A tryptophan lying on a β-strand, with isoleucine and valine side chains nearby, marks the binding site on the target, an RloB domain-containing protein from Bacteroidaceae. The binder is an 80-residue miniprotein. Nothing here is measured at the bench: structures and effects on binding alike are a model's predictions.

Target sequence: MDKVFLLSDVDEFYDQLEKIFKGNQTDVQGRWVVSNPCFEIWLYYCYLDNPEKVLGCLKTEPITTRSKKMKALGNTLVSGGLNPCLAFENMLNGIEHCIAYYAEDDNRITVLYATQMHEMVQYL

Starting binder sequence: MIEIRLLADEDETVSEMADRALREVRRKYKETGAKAYVVEFEFPDGSRIFFVFLFESMTREERRRALRDLLRYLKEASNR

Computed backbone of the complex, before any changes:
């Protein structure tokens, strides 16, 4: 039995995700893994917690530039940047933080700082 | 992990993308026997969706290596 995950970032793709979740594209086979603003929030949680305290500036960042801002912040928040190999060694912390800060909006799209990445990581 | 990059049509449904992704995975499987695939679709506006196909037959070590490869790929794609 094979497993399929569908990965998407919110801020660059919100309108398309909203259309998909409204049922315009509803016969998808697989499990969604959505990250707000982008994949780097998963990497962040592998290193740090409390995104409101550390990433608060994203709240006032325009939705169209949040992902770029998040990536830039990531390069300054952790020595050597948000490295996926080192983050891999800290995955248990990442999973715990993803669960702790998870939320969705009324359209079932992850809110700022939320990611479903832990669901795929726990499968592997 | 086998990496496949495709361009999405603006009006393409997720179901249509899934069908295209599966066809590419099946073709690559006949060629390589690989058990893990990431298929990246890039839309005209630069946004992306990734389909990650994972075979149940992977061992624990194969799953962990696939995850490590995937995370590296996703970071590289994010930097593009």
């Amino acid at each position: 039995m094979d497993k399929v995950f569908l990965l998407s970032d919110v801020d660059e793709f919100y309108d398309q995700l909203e259309k998909i979740f409204k049922g315009n594209q509803t016969d998808v086979q697989g499990r969604w893994v959505v990250s707000n603003p982008c994949f780097e929030i998963w990497l962040y949680y592998c290193y740090l917690d409390n995104p409101e305290k550390v990433l608060g500036c994203l709240k006032t960042e325009p939705i169209t530039t949040r992902s770029k801002k998040m990536k830039a912040l990531g390069n300054t928040l952790v020595s050597g940047g948000l490295n996926p190999c080192l983050a891999f060694e800290n995955m248990l912390n990442g999973i715990e933080h993803c669960i702790a800060y998870y939320a969705e909006d009324d359209n079932r799209i992850t809110v700022l700082y939320a990611t479903q990445m832990h669901e795929m990581v726990q499968y592997l | 992990m086998i990496e496949i990059r495709l361009l999405a049509d603006e009006d393409e449904t997720v179901s249509e993308m899934a069908d295209r992704a599966l066809r590419e995975v099946r073709r690559k499987y006949k060629e390589t026997g690989a058990k893990a695939y990431v298929v990246e679709f890039e839309f005209p506006d630069g946004s992306r969706i990734f389909f990650v196909f994972l075979f149940e037959s992977m061992t624990r070590e194969e799953r962990r290596r696939a995850l490590r490869d995937l995370l590296r790929y996703l970071k590289e794609a994010s930097n593009r």

That tryptophan, target Trp32, meets binder Val14 and Ile49. Close by, the binder's third strand pairs with the target's sheet, with backbone hydrogen bonds from binder Phe50, Val52 and Leu54 to target Leu7, Phe5 and Lys3. The binder's second helix covers a hydrophobic surface that includes target Phe39 and Phe88, and ends in polar contacts with target Glu40 and Lys71. Each design below is made from the running best and compared with it.

## Design 1: S15K

Binder Ser15, in the first helix, has no steady partner on the target. With lysine there, the design ranks about the same, and the mutation is not kept. Lys15 reaches target Asp27, but no salt bridge appears, and so peripheral a contact probably adds little.

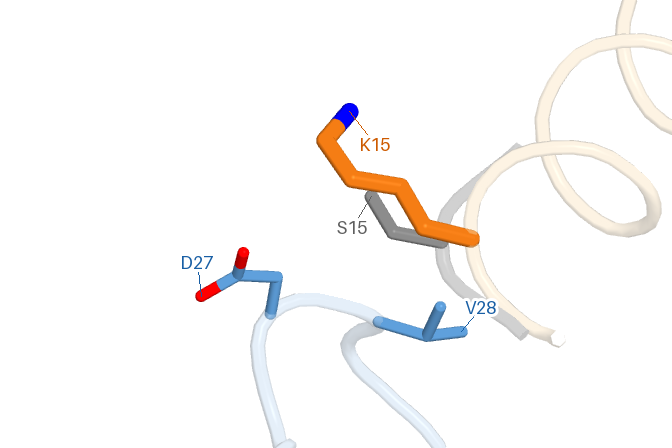
S15K beside target Asp27 and Val28, with the old side chain gray, the new one orange and target residues blue. The close-ups each come from a single predicted structure, whose polar contacts are dashed; only those that persist from model to model count as bonds in the text.

## Design 2: R72Q

Arg72, in the binder's second helix, only grazes target Pro84 and Cys85. Glutamine leaves the prediction essentially unchanged, so arginine stays. Gln72 brushes the same residues just as lightly, which suggests that the charge matters little here.

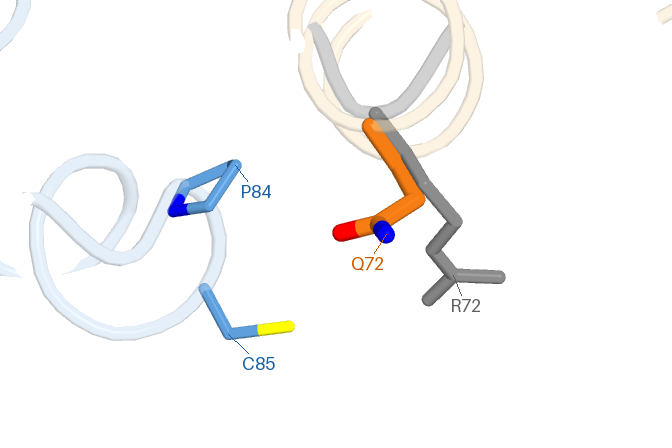
R72Q with target Pro84 and Cys85.

## Design 3: A18Y and L71F

Binder Ala18, in the first helix, makes no lasting target contact, while Leu71, in the second, rests against target Phe39. Making both aromatic gives a design that comes out ahead in the prediction, and both mutations are carried forward.

Tyr18 reaches target Val4 and Val28. Phe71 retains target Phe39 and adds Trp42, Phe88 and Val121. Each ring plausibly buries hydrophobic surface that the smaller residue leaves open, but because they arrive together, neither can be credited alone.

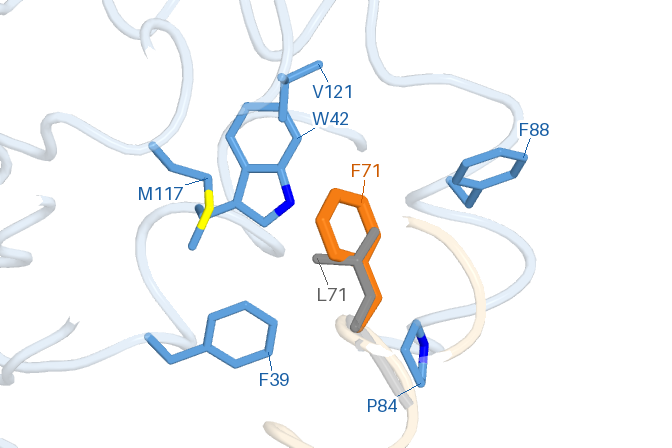
L71F among target Phe39, Trp42, Phe88 and Val121.

## Design 4: R64F

Binder Arg64 lies against target Phe88 from the second helix. The predicted effect of phenylalanine here is negative, and arginine remains. Phe64 touches target Met91 instead of Phe88. A flexible arginine may drape over the target's ring in a way that a rigid aromatic side chain cannot.

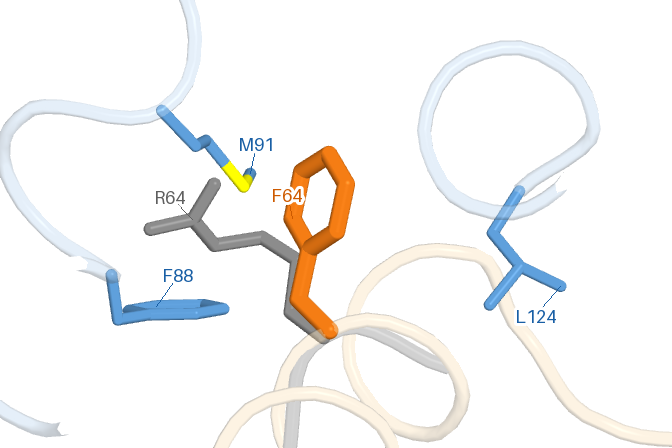
R64F with target Phe88, Met91 and Leu124.

## Design 5: D45S

Asp45 sits in the binder loop before the third strand, in marginal contact with target Gln16. The serine variant ranks higher and becomes the running best. Ser45 has no steady target contact, and binder Ile49 loses its contact with target Trp32, so the contacts do not explain the gain. One possibility is that an unpaired carboxylate is costly to hold near the interface.

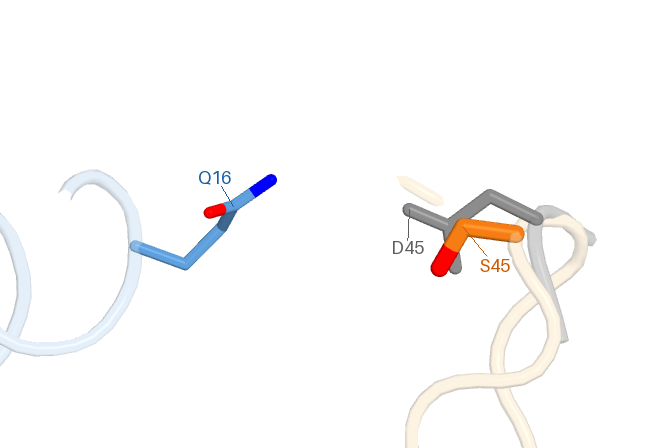
D45S near target Gln16.

## Design 6: I49V

Binder Ile49, on the third strand, now touches target Phe13. Shortening it to valine makes no clear difference to the ranking, and isoleucine is retained. Val49 meets both Phe13 and Trp32 of the target, and binder Phe71 picks up target Met91. Either β-branched side chain seems to suit this strand position.

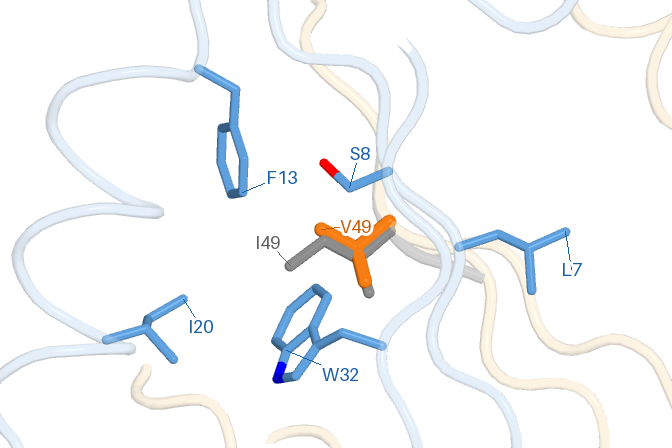
I49V with target Phe13, Ile20 and Trp32.

## Design 7: R68P

Arg68, within the binder's second helix, leans on target Phe88. With proline, the design comes out level in the prediction and is set aside. Pro68 still touches Phe88, although binder Arg64 loses that ring and binder Glu56 parts from target Asp2. Proline lacks the amide hydrogen a helix uses, so this tolerance should not be generalized.

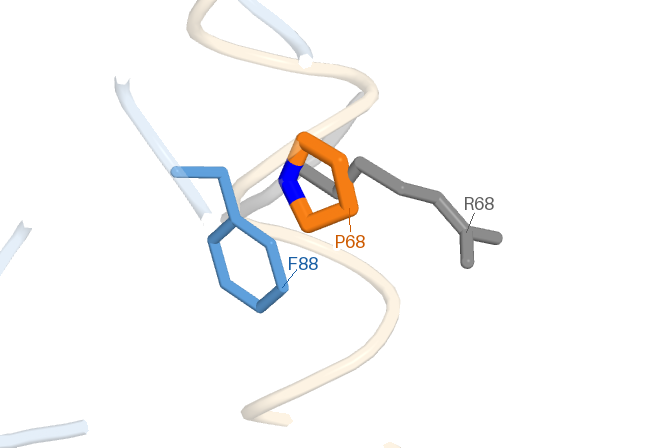
R68P beside target Phe88.

## Design 8: F71M

In the running best, binder Phe71 sits against target Trp42, Phe88 and Val121. Methionine ranks about equally, so phenylalanine stays. Met71 contacts target Phe39, Trp42, Ala87 and Phe88. A long, flexible hydrophobic chain can apparently fill this space about as well as a ring.

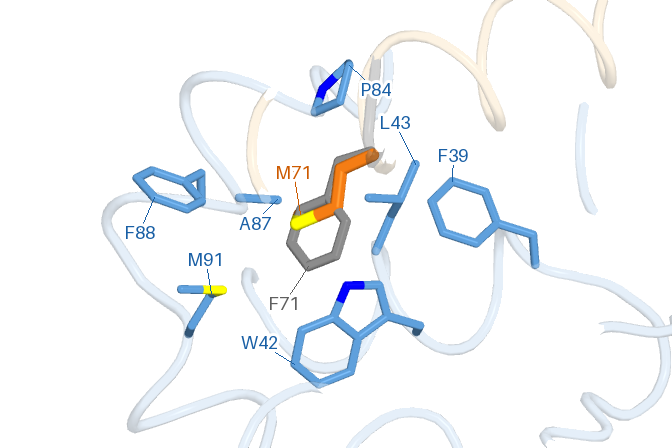
F71M among target Phe39, Trp42, Ala87 and Phe88.

## Design 9: F50I and F51E

Both mutations fall on the binder's pairing strand, where Phe50 contacts and hydrogen-bonds to target Leu7 and Phe51 covers target Leu6. The modelled interface neither improves nor deteriorates, and the pair is not kept.

Ile50 preserves the backbone bond, but it and binder Val52 no longer nestle against Leu7. Glu51 still touches Leu6, and binder Ile49 regains target Trp32. Strand pairing relies on main-chain atoms, which may be why such different side chains are tolerated.

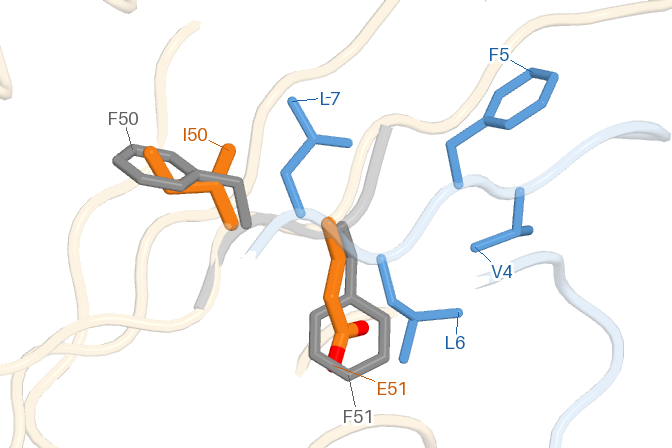
F50I and F51E along target Val4, Phe5, Leu6 and Leu7.

## Design 10: S78Y

Near the end of the second helix, binder Ser78 hydrogen-bonds to target Glu40 and Lys71, and its backbone also bonds to that lysine. Tyrosine comes out behind in the prediction, so serine is retained.

Tyr78 hydrogen-bonds to target Asp9 and lies against Asp9 and Phe39, but the original bonds are gone. Binder Ile49 also shifts from target Phe13 to Trp32. The ring probably carries the hydroxyl too far out to serve serine's partners.

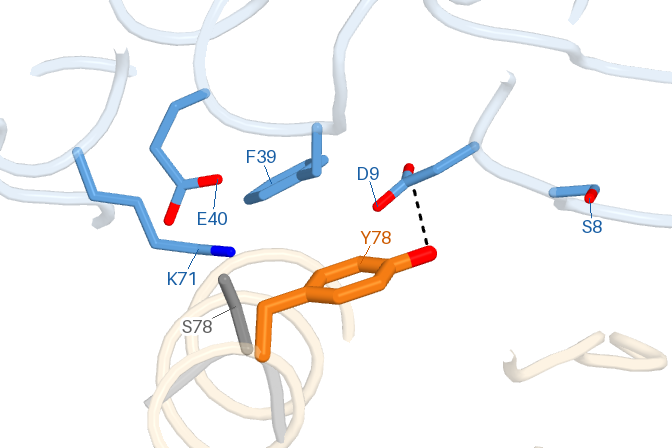
S78Y with target Asp9, Phe39, Glu40 and Lys71.

## Design 11: V14F and R64F

Binder Val14 fits among target Ile20, Val28 and Trp32, and binder Arg64 contacts target Phe88. With phenylalanine at both positions, the design ranks lower and is dropped. Phe14 keeps Ile20 and Trp32 but loses Val28, while Phe64 merely skims target Phe88 and Leu124. R64F is unfavorable alone and could account for this result, leaving the effect of V14F unresolved.

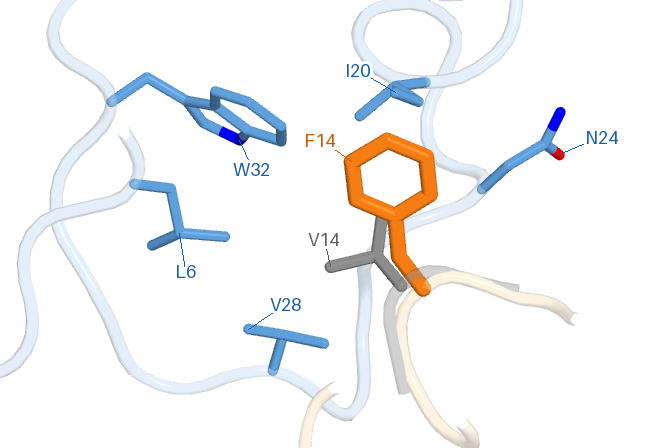
V14F with target Ile20, Val28 and Trp32.

## Design 12: S78W

Tryptophan now replaces binder Ser78, the hydrogen-bonding partner of target Glu40 and Lys71. The modelled interface deteriorates, and serine stays.

Trp78 spreads over target Leu7, Ser8, Asp9 and Phe39, hydrogen-bonds to Asp9 and keeps the backbone bond to Lys71. Binder Asn79 gains a bond to Glu40, while binder Phe50 loses its packing against Leu7. Both aromatic replacements sacrifice serine's side-chain bonds, which suggests that these are worth more than the added surface.

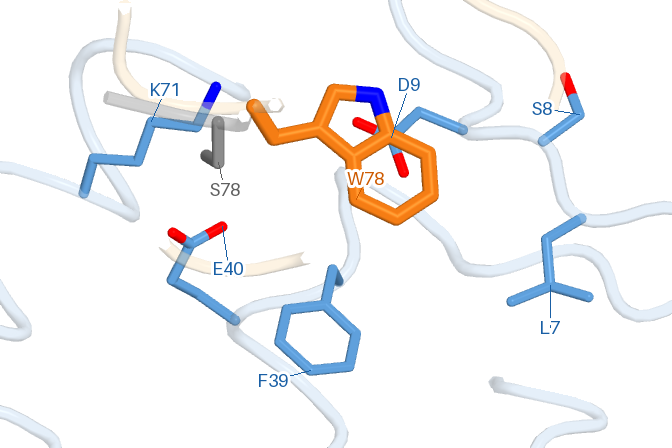
S78W with target Leu7, Asp9, Phe39, Glu40 and Lys71.

## Design 13: F55K

Binder Phe55, in the loop after the pairing strand, rests on target Met1. Lysine has a positive predicted effect and joins the running best. Lys55 lies against target Asp2 and forms a salt bridge with it, and binder Phe71 gains target Met91. A complementary charge probably suits this end of the target chain better than a hydrophobic ring does.

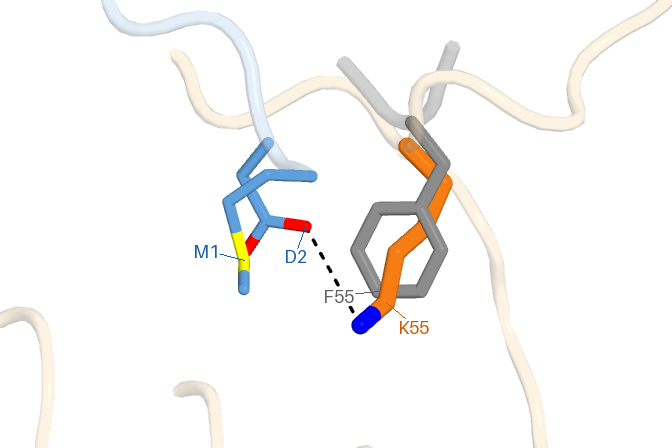
F55K beside target Met1 and Asp2.

## Design 14: L67A

Leu67, in the binder's second helix, contacts target Phe88, Met91, Val121 and Leu124. Trimming it to alanine leaves the ranking about where it is, and leucine is kept.

Ala67 reaches only Phe88 and Leu124, and binder Phe71 loses target Phe39. Meanwhile, binder Arg63 settles against target Tyr123 and hydrogen-bonds to its backbone, which may offset the lost hydrophobic contact.

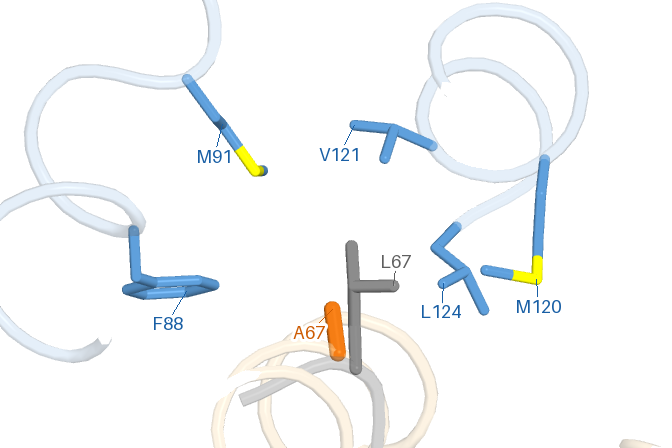
L67A among target Phe88, Met91, Val121 and Leu124.

## Design 15: R68F

Binder Arg68, which touches target Phe88, becomes phenylalanine. The predicted effect is neutral, and the running best is unchanged. Phe68 contacts target Cys85 as well as Phe88, and binder Arg72 also meets Cys85, but binder Phe71 loses target Phe39. With arginine, proline and phenylalanine faring alike, position 68 appears permissive.

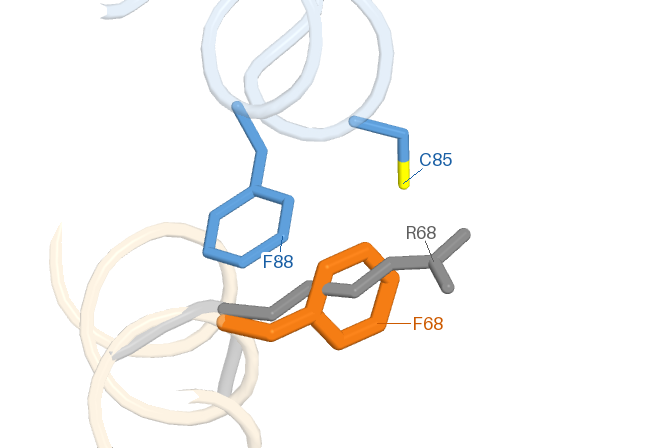
R68F with target Cys85 and Phe88.

## Design 16: S47F

Ser47, at the start of the binder's third strand, touches target Phe13. With phenylalanine in its place, the modelled interface improves, and the mutation is carried forward.

Phe47 contacts target Ser8, Phe13, Gln16, Leu17 and Ile20. Hydrogen bonds also form between binder Ser45 and target Gln16, and between the backbone of binder Arg48 and target Ser8, although binder Phe43 gives up Phe13. The new ring likely fills a hollow between the target's strand and helix that serine is too small to occupy.

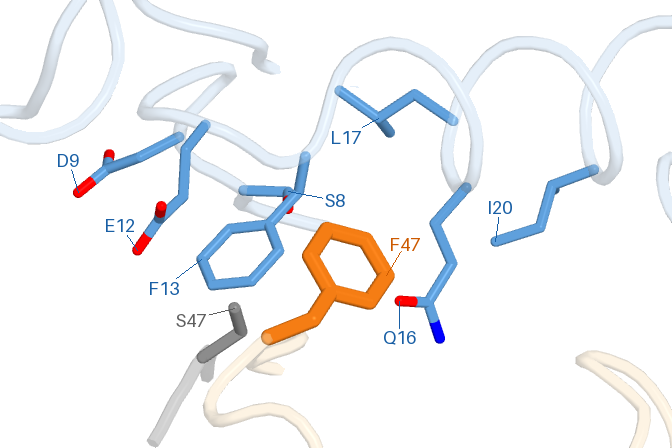
S47F among target Ser8, Phe13, Gln16, Leu17 and Ile20.

## Design 17: L54M

Binder Leu54 pairs through its backbone with target Lys3 and lies against target Phe5. Methionine ranks about the same and is not adopted.

Met54 keeps the backbone bond but trades Phe5 for target Leu124. Binder Val25, Tyr37 and Phe53 gain contact with target Met1 as binder Glu56 loses it, and the salt bridge from binder Lys55 to target Asp2 disappears. These changes may roughly cancel.

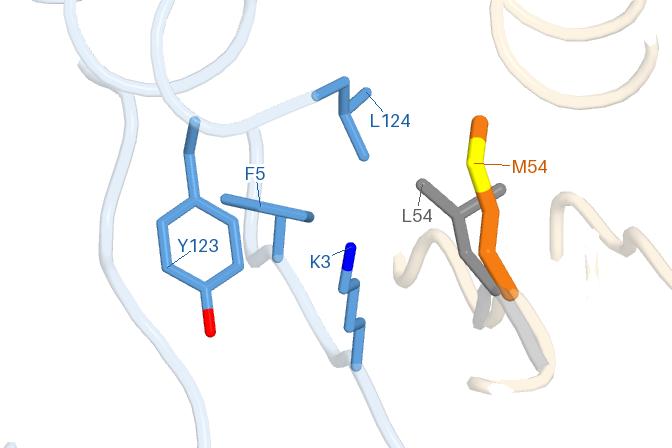
L54M with target Lys3, Phe5, Tyr123 and Leu124.

## Design 18: L74T

Leu74, in the binder's second helix, spans target Leu7 and Phe39. Threonine comes out even in the prediction, so leucine remains. Thr74 keeps only Phe39, and binder Val52 also loses Leu7, while binder Lys75 gains packing against target Glu40. The contacts do not clearly explain why the smaller, more polar residue costs so little.

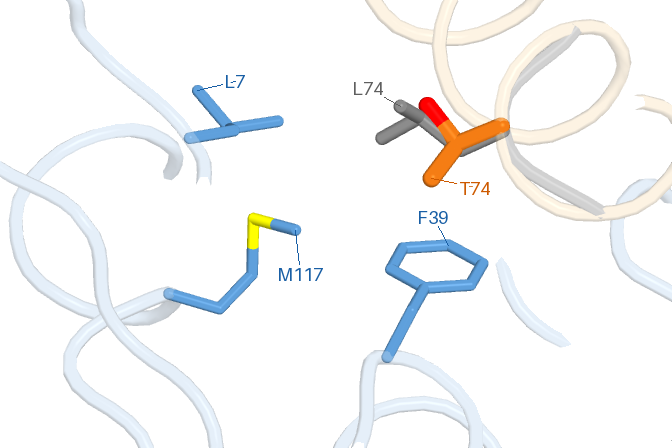
L74T with target Leu7, Phe39 and Met117.

## What this target wants from a binder

The overall best is design 16, which carries A18Y, D45S, S47F, F55K and L71F. It ranks far higher than the starting binder, and its interface is predicted with confidence.

Final binder sequence: MIEIRLLADEDETVSEMYDRALREVRRKYKETGAKAYVVEFEFPSGFRIFFVFLKESMTREERRRALRDLFRYLKEASNR

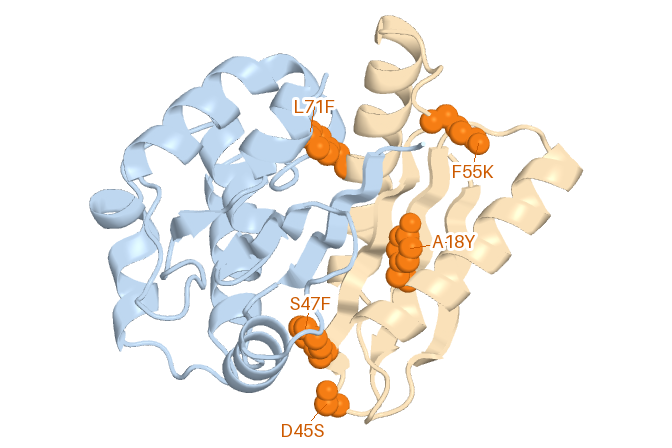
The final complex, with the target pale blue, the binder pale orange and side chains that differ from the start as orange spheres.

The predictions favor a binder strand that pairs with target Lys3, Phe5 and Leu7 through the backbone of positions 54, 52 and 50, flanked by hydrophobic side chains. On one side, a phenylalanine at binder position 47 fits against target Phe13, Leu17 and Ile20, while Val14 and an isoleucine or valine at 49 cover target Trp32. On the other, phenylalanine or methionine at binder position 71 meets target Phe39, Trp42 and Phe88. Binder Tyr18, over target Val4 and Val28, and Phe71 are favored as a pair, with their separate contributions unknown.

At the edges, the predictions favor matched polar residues on the binder: lysine at 55 facing target Asp2, serine rather than aspartate at 45, and a small hydrogen-bonding serine at 78 for target Glu40 and Lys71. Binder positions 15, 68 and 72 appear indifferent to the mutations tried, and 67 and 74 each tolerate a smaller residue without gain. The substitutions to avoid are phenylalanine at 64 and large aromatics at 78, where added bulk displaces existing contacts and predicted binding suffers.